The starting design is a nanobody that sits against a largely helical face of its target, a DUF4268 domain-containing protein from Methanobrevibacter. Every structure and binding outcome described here is computed, and none is measured.

Target sequence: MASEKTVKRLQYEYWRKLNVVLIDDYPDFKPKMVKGNAYYLPLGNKFARISMSVNSIKKIQECKIIISHKQGLYNYLEQNKEQIENMVGIKLNWECKSDGNSYIGLFKYFDIVDEENWDDAIKWHLDIASMLFTEFSIWISMY

Starting nanobody: DVQLQASGGGSVQAGGSLRLSCVASQNISSFILIGWYRQVPGSQRERVALIVDGEPDYAGSVEGRFTISRDNAKNSIYLQMNNLKPEDSAVYYCRAFRAIDYWGQGTQVTVSS

Backbone model:
Amino acid sequence: MASEKTVKRLQYEYWRKLNVVLIDDYPDFKPKMVKGNAYYLPLGNKFARISMSVNSIKKIQECKIIISHKQGLYNYLEQNKEQIENMVGIKLNWECKSDGNSYIGLFKYFDIVDEENWDDAIKWHLDIASMLFTEFSIWISMY
Amino acid sequence: DVQLQASGGGSVQAGGSLRLSCVASQNISSFILIGWYRQVPGSQRERVALIVDGEPDYAGSVEGRFTISRDNAKNSIYLQMNNLKPEDSAVYYCRAFRAIDYWGQGTQVTVSS
Repeated sequence: MASEKTVKRLQYEYWRKLNVVLIDDYPDFKPKMVKGNAYYLPLGNKFARISMSVNSIKKIQECKIIISHKQGLYNYLEQNKEQIENMVGIKLNWECKSDGNSYIGLFKYFDIVDEENWDDAIKWHLDIASMLFTEFSIWISMY
Repeated sequence: DVQLQASGGGSVQAGGSLRLSCVASQNISSFILIGWYRQVPGSQRERVALIVDGEPDYAGSVEGRFTISRDNAKNSIYLQMNNLKPEDSAVYYCRAFRAIDYWGQGTQVTVSS
């Protein structure tokens, strides 16, 4: 079982490697330094952002939209869920939490200690982020 | 810049089959999403069959009748359409996505009763 210190070091290195891929292949995103478990990308609205994250306990990677304290925006998007998923091309997980935050996204098995899988995991994070960015930017701009 | 050229459409009687092809000008193995949408006049494009992150996904209306496949060596995406119905009549568009969204010009499928 990896220590908390080891996991934090691996997360830092993972985001550094992700930045290299982002610069090369994902022109809509700008690289930034990240030390935690989540890498955030802007979505053109102050209440919404994309989160790419790694959970070393659950052994998953996530890519999701976080809507902070704006239930009306979430309700608008959810009412158009089928049209949105039709264009994103995959069913998403839609969650509205009682703490005022809402989440729309995907997760996949990923254990950060398995460094041989990092290239595929980084590609998944950026590809899903790009798919969410492309479609949700359109819908959010119309809200 | 990636160009997609769709072909294989035509007219067929209900119960018939068609095979659509989409040839890309570049390598398709790196795209997170490839596949087919369709559109009738006055409606939005609807998903038909996709390969997303390597996994095939079908609209309920076509599952069991349509099969998506690809040939990376030929930079080609295929849609085998069996047991066609009049409601399958549409312009079929191929799509490829990775950071940038690419669409083919469309190919008409007409199914007569």

Numbering runs sequentially along each chain and follows no antibody scheme.

In CDR1, Ile32 rests on target Asp127 and Met131. In CDR2, Leu50 and Val52 cover target loop residues Gly89 and Ile90. From CDR3, Phe97 lies across target Ser130, Met131 and Thr134, Ala99 meets target Tyr26, and Arg98 forms a salt bridge with target Asp127 while crowding the like-charged Lys123. Framework residues Tyr37, Arg45 and Arg47 hydrogen-bond to target Asn86, while Tyr37, Trp103 and CDR3's Arg95 gather around target Met87.

Each trial mutates the template, meaning the best design so far.

## Trial 1: Asp53Thr

Asp53Thr, in CDR2, gives a predicted loss. The aspartate only grazes target Trp124, and threonine makes similarly faint contact with target Asp127, Ile128 and Met131. Binder Val52 picks up packing, but Ala99 leaves target Tyr26. A short, branched side chain may disturb the fit without reaching anything useful. The template stays.

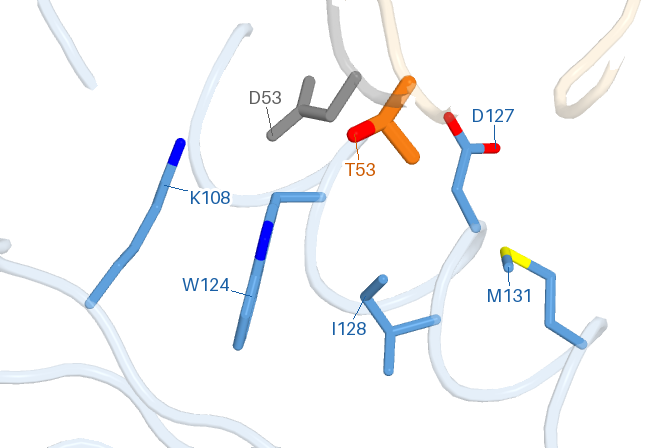
Asp53Thr near target Trp124, Asp127, Ile128 and Met131, with the old side chain gray, the new one orange and target residues blue. These views use one predicted model apiece and draw its polar contacts as dashes; only those that persist from model to model count as bonds in the text.

## Trial 2: Leu50Pro

With Leu50Pro in CDR2, predicted affinity falls sharply. Leucine lies against target Gly89, whereas the variant cannot be placed reliably on the target. Proline lacks a backbone NH and restricts the chain, so it may distort the strand leading into the loop. The mutation is dropped.

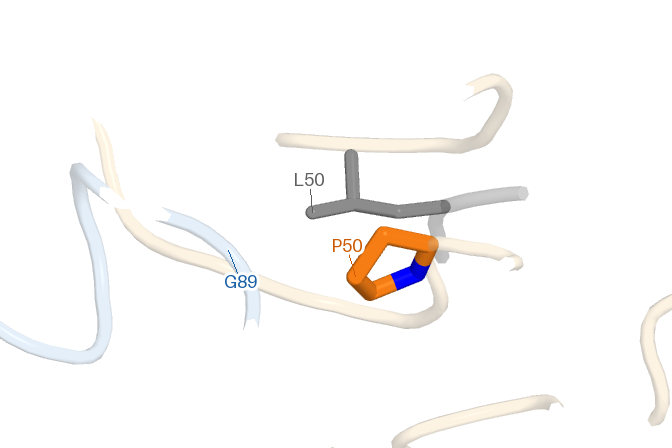
Leu50Pro beside target Gly89.

## Trial 3: Phe97Tyr

The CDR3 mutation Phe97Tyr is predicted to bind more weakly. Tyrosine still packs against target Ser130 and Met131 and adds hydrogen bonds to Ser130 and Thr134, but gives up packing on Thr134. A hydroxyl must shed water to enter an interface, and the new bonds may not repay that cost. Phenylalanine stays.

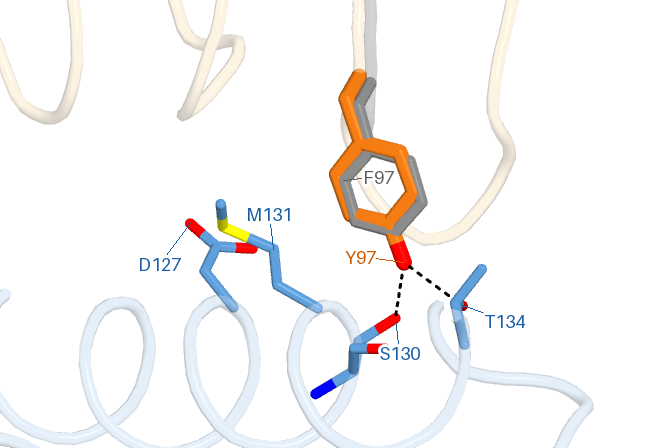
Phe97Tyr among target Asp127, Ser130, Met131 and Thr134.

## Trial 4: Ile32Leu and Leu33Arg

Together, Ile32Leu and Leu33Arg in CDR1 produce a large predicted loss. In the template, Ile32 contacts target Asp127 and Met131, and Leu33 brushes target Val88, Gly89 and Met131. No dependable binding geometry emerges for the variant. Arginine's charge may suit this nonpolar patch poorly, but the two effects cannot be separated. Neither mutation is kept.

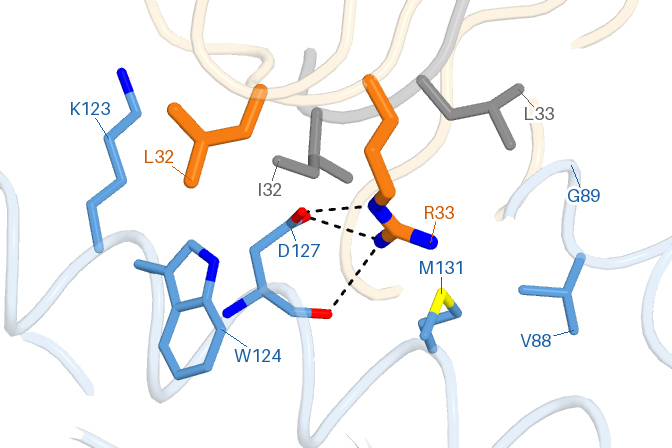
Ile32Leu and Leu33Arg near target Val88, Gly89, Asp127 and Met131.

## Trial 5: Asp53Gly and Ala99Phe

Pairing Asp53Gly in CDR2 with Ala99Phe in CDR3 makes the modelled interaction much weaker. Asp53 has little target contact to lose, while Ala99 fits against target Tyr26. The variant's placement is uncertain, so we can only suggest that phenylalanine is too bulky there or that glycine loosens CDR2. Both are discarded.

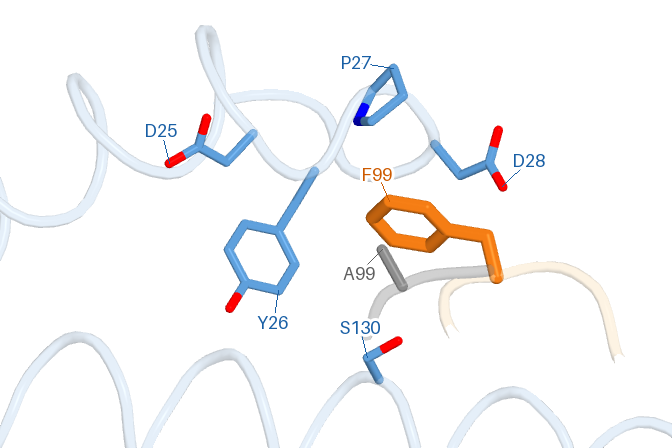
Ala99Phe near target Asp25, Tyr26, Pro27 and Asp28.

## Trial 6: Asp53Met

Asp53Met leaves predicted affinity about the same. The flexible methionine packs on target Ile128, where aspartate merely skims Trp124. Binder Val52 gains contact with target Gly89, but Leu50 loses it, and Ala99 loses target Tyr26. These changes plausibly cancel, and the template is unchanged.

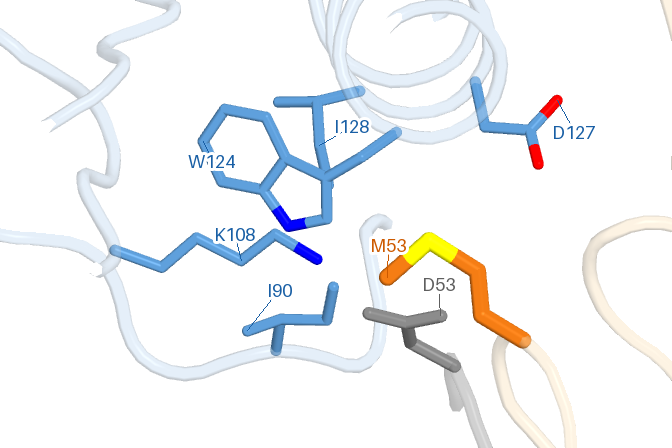
Asp53Met near target Trp124, Asp127 and Ile128.

## Trial 7: Leu33Val and Phe97Val

Combining Leu33Val in CDR1 with Phe97Val in CDR3 is expected to reduce affinity greatly. Leu33 lightly touches target Met131, and Phe97 spans it along with Ser130 and Thr134. The variant has no convincing bound arrangement. Shortening both side chains probably leaves this surface poorly covered, though either could be responsible. Neither carries forward.

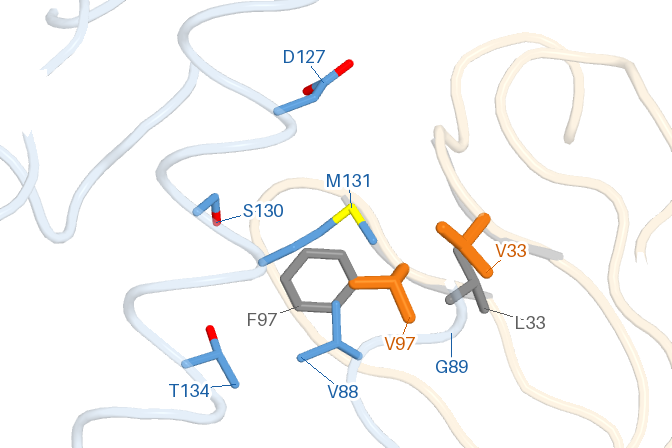
Leu33Val and Phe97Val, laid onto the template's pose, near target Val88, Ser130, Met131 and Thr134.

## Trial 8: Ser30Asp

Ser30Asp, in CDR1, brings a predicted gain. Serine has no consistent partner, whereas Asp30 packs against target Lys123 and hydrogen-bonds to it through the binder's backbone. Binder Arg98 also no longer crowds that lysine. A negative charge may help settle the loop beside the positive side chain, although no salt bridge is seen. This variant becomes the template.

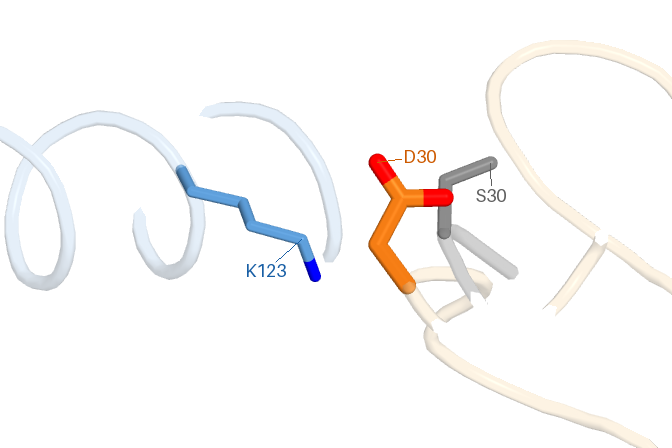
Ser30Asp beside target Lys123.

## Trial 9: Arg98Tyr and Ala99Asp

Predicted affinity drops steeply with the CDR3 pair Arg98Tyr and Ala99Asp. In the current template, Arg98 forms a salt bridge with target Asp25, and Ala99 rests on target Tyr26. The variant finds no trustworthy position. The pair removes a positive charge and adds a negative one near target Asp25 and Asp28, which may cause repulsion, but this trial cannot assign blame. The template stands.

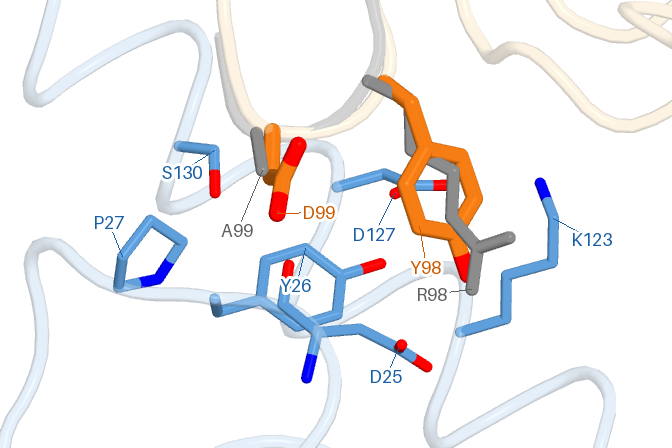
Arg98Tyr and Ala99Asp, laid onto the template's pose, near target Asp25, Tyr26 and Pro27.

## Trial 10: Arg95Val and Asp101Gln

A design carrying Arg95Val and Asp101Gln, both in CDR3, is predicted to bind far more weakly. Arg95 hydrogen-bonds to the backbone of target Met87, while Asp101 only just reaches target Thr134. How the variant sits is unresolved. Valine cannot replace arginine's bond, and either change might reshape the loop. Both are set aside.

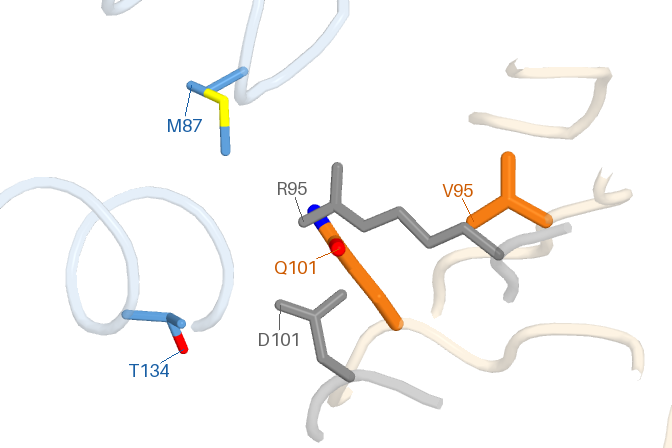
Arg95Val and Asp101Gln near target Met87 and Thr134.

## Trial 11: Ile100Leu

Ile100Leu in CDR3 makes no appreciable difference to the modelled interaction. Isoleucine has no lasting target contact, and leucine only brushes target Pro27. The position appears too peripheral for this swap to matter, and isoleucine remains.

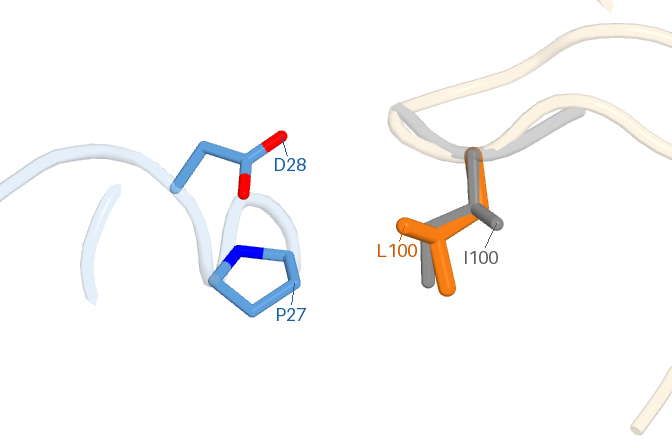
Ile100Leu near target Pro27 and Asp28.

## Trial 12: Asp53Val

Asp53Val is expected to reduce affinity. In this template, Asp53 forms a salt bridge with target Lys108, which valine trades for slight contact with target Trp124 and Ile128. Binder Tyr37 and Val52 gain contacts, but Gln44 loses target Gln83, Asp30 stops packing on target Lys123, and Arg98 crowds that lysine again. The lost bridge may contribute. So may shape, since valine and threonine both branch next to the backbone, unlike the tolerated methionine. Aspartate stays.

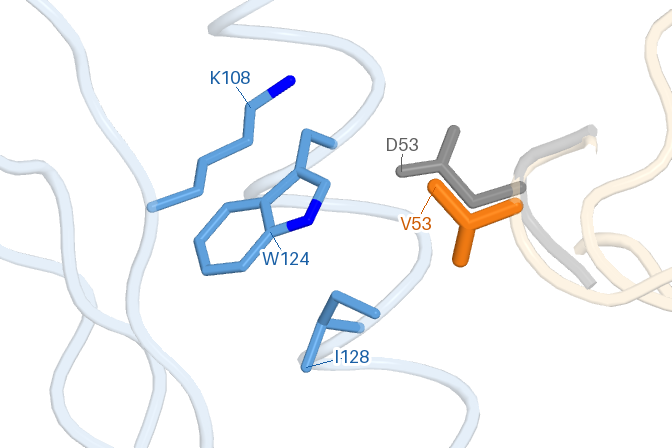
Asp53Val near target Lys108, Trp124 and Ile128.

## Trial 13: Ile32Phe

Predicted affinity rises with Ile32Phe in CDR1. The ring keeps isoleucine's contacts with target Asp127 and Met131 and extends to Ile128. Binder Tyr37 also gains a hydrogen bond to the backbone of target Met87. The broader side chain probably covers this helical surface more completely, and the variant is the new template.

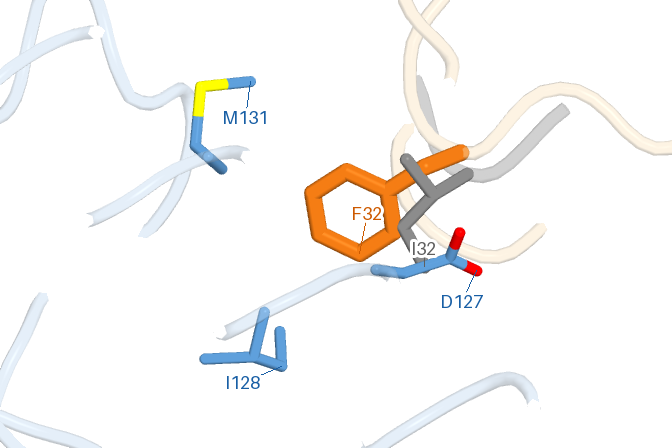
Ile32Phe against target Asp127, Ile128 and Met131.

## Trial 14: Asp30Arg

The modelled interaction gets weaker with Asp30Arg in CDR1. Asp30's backbone bonds to target Lys123, but arginine holds no stable contact, consistent with repulsion between positive charges. Binder Arg47 and Arg98 gain contacts, while Arg45 loses its bond to target Asn86 and Asp53 its bridge to target Lys108. The template keeps Asp30.

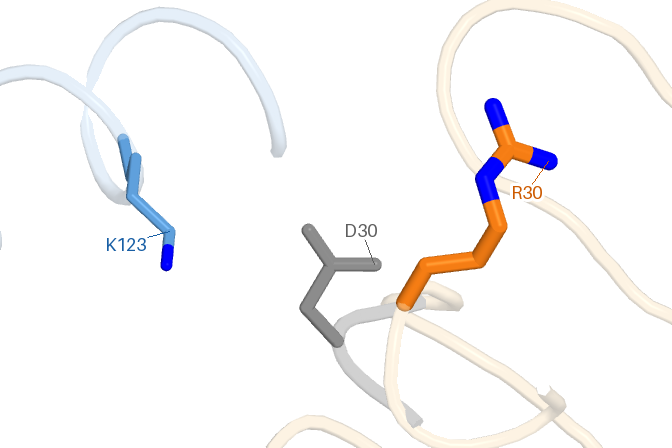
Asp30Arg near target Lys123.

## Trial 15: Asp57Asn and Arg98Tyr

Asp57Asn in CDR2 and Arg98Tyr in CDR3 are together expected to enhance affinity. Asp57 scarcely meets target Gly89, whereas asparagine, whose amide can donate a hydrogen bond, bonds to its backbone. Arg98 has a salt bridge to target Asp25 and a hydrogen bond to Tyr26; tyrosine hydrogen-bonds to Asp25 and packs against both. The predicted gain comes even though binder Asp53 loses target Lys108 and lies near the like-charged Asp127.

Neither mutation can be credited alone. Still, Tyr98 is tolerated here, which suggests that Ala99Asp, alone or in combination, is the difficulty in trial 9. Both of this trial's mutations are kept.

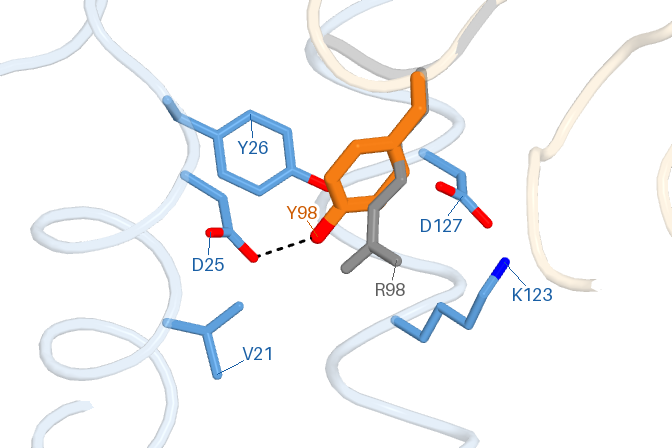
Arg98Tyr near target Val21, Asp25 and Tyr26.

## The resulting design

The best design overall carries Ser30Asp, Ile32Phe, Asp57Asn and Arg98Tyr. It is predicted to bind far more tightly than the start, with a confidently modelled interface.

Final nanobody: DVQLQASGGGSVQAGGSLRLSCVASQNISDFFLIGWYRQVPGSQRERVALIVDGEPNYAGSVEGRFTISRDNAKNSIYLQMNNLKPEDSAVYYCRAFYAIDYWGQGTQVTVSS

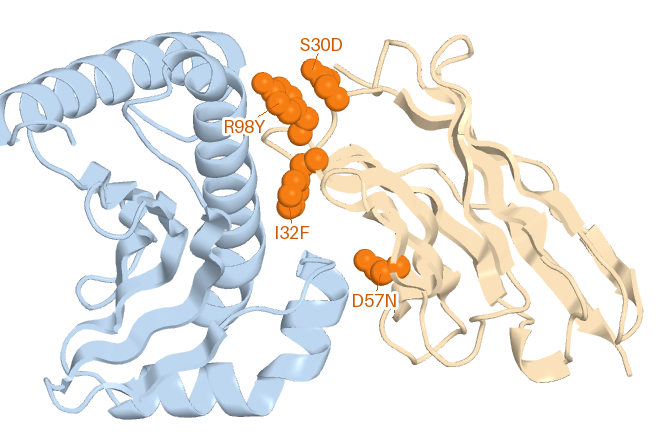
The whole final complex, with the target pale blue, the binder pale orange and side chains that differ from the start as orange spheres.

## What this target wants

The predictions favor nonpolar coverage of the target helix around Met131, with phenylalanine at binder positions 32 and 97 and Leu33 alongside. Near target Lys123, they prefer aspartate at binder position 30 to serine or arginine. Against target Asp25 and Tyr26, they support Tyr98 with a small Ala99, although the benefit of Tyr98 appears only together with Asn57.

The target's stretch from Asn86 to Gly89 offers backbone groups to hydrogen-bond donors, supplied by binder Tyr37, Arg95 and Asn57. The backbones of binder Arg45 and Arg47 also hold target Asn86, while Trp103 and Val52 pack on target Met87 and Ile90, respectively.

In the binder, the predictions disfavor proline at 50, tyrosine at 97, arginine at 30, and threonine or valine at 53. On the weaker evidence of paired mutations, they also argue against shrinking 33 and 97, charging 33, placing bulk or negative charge at 99, and removing Arg95.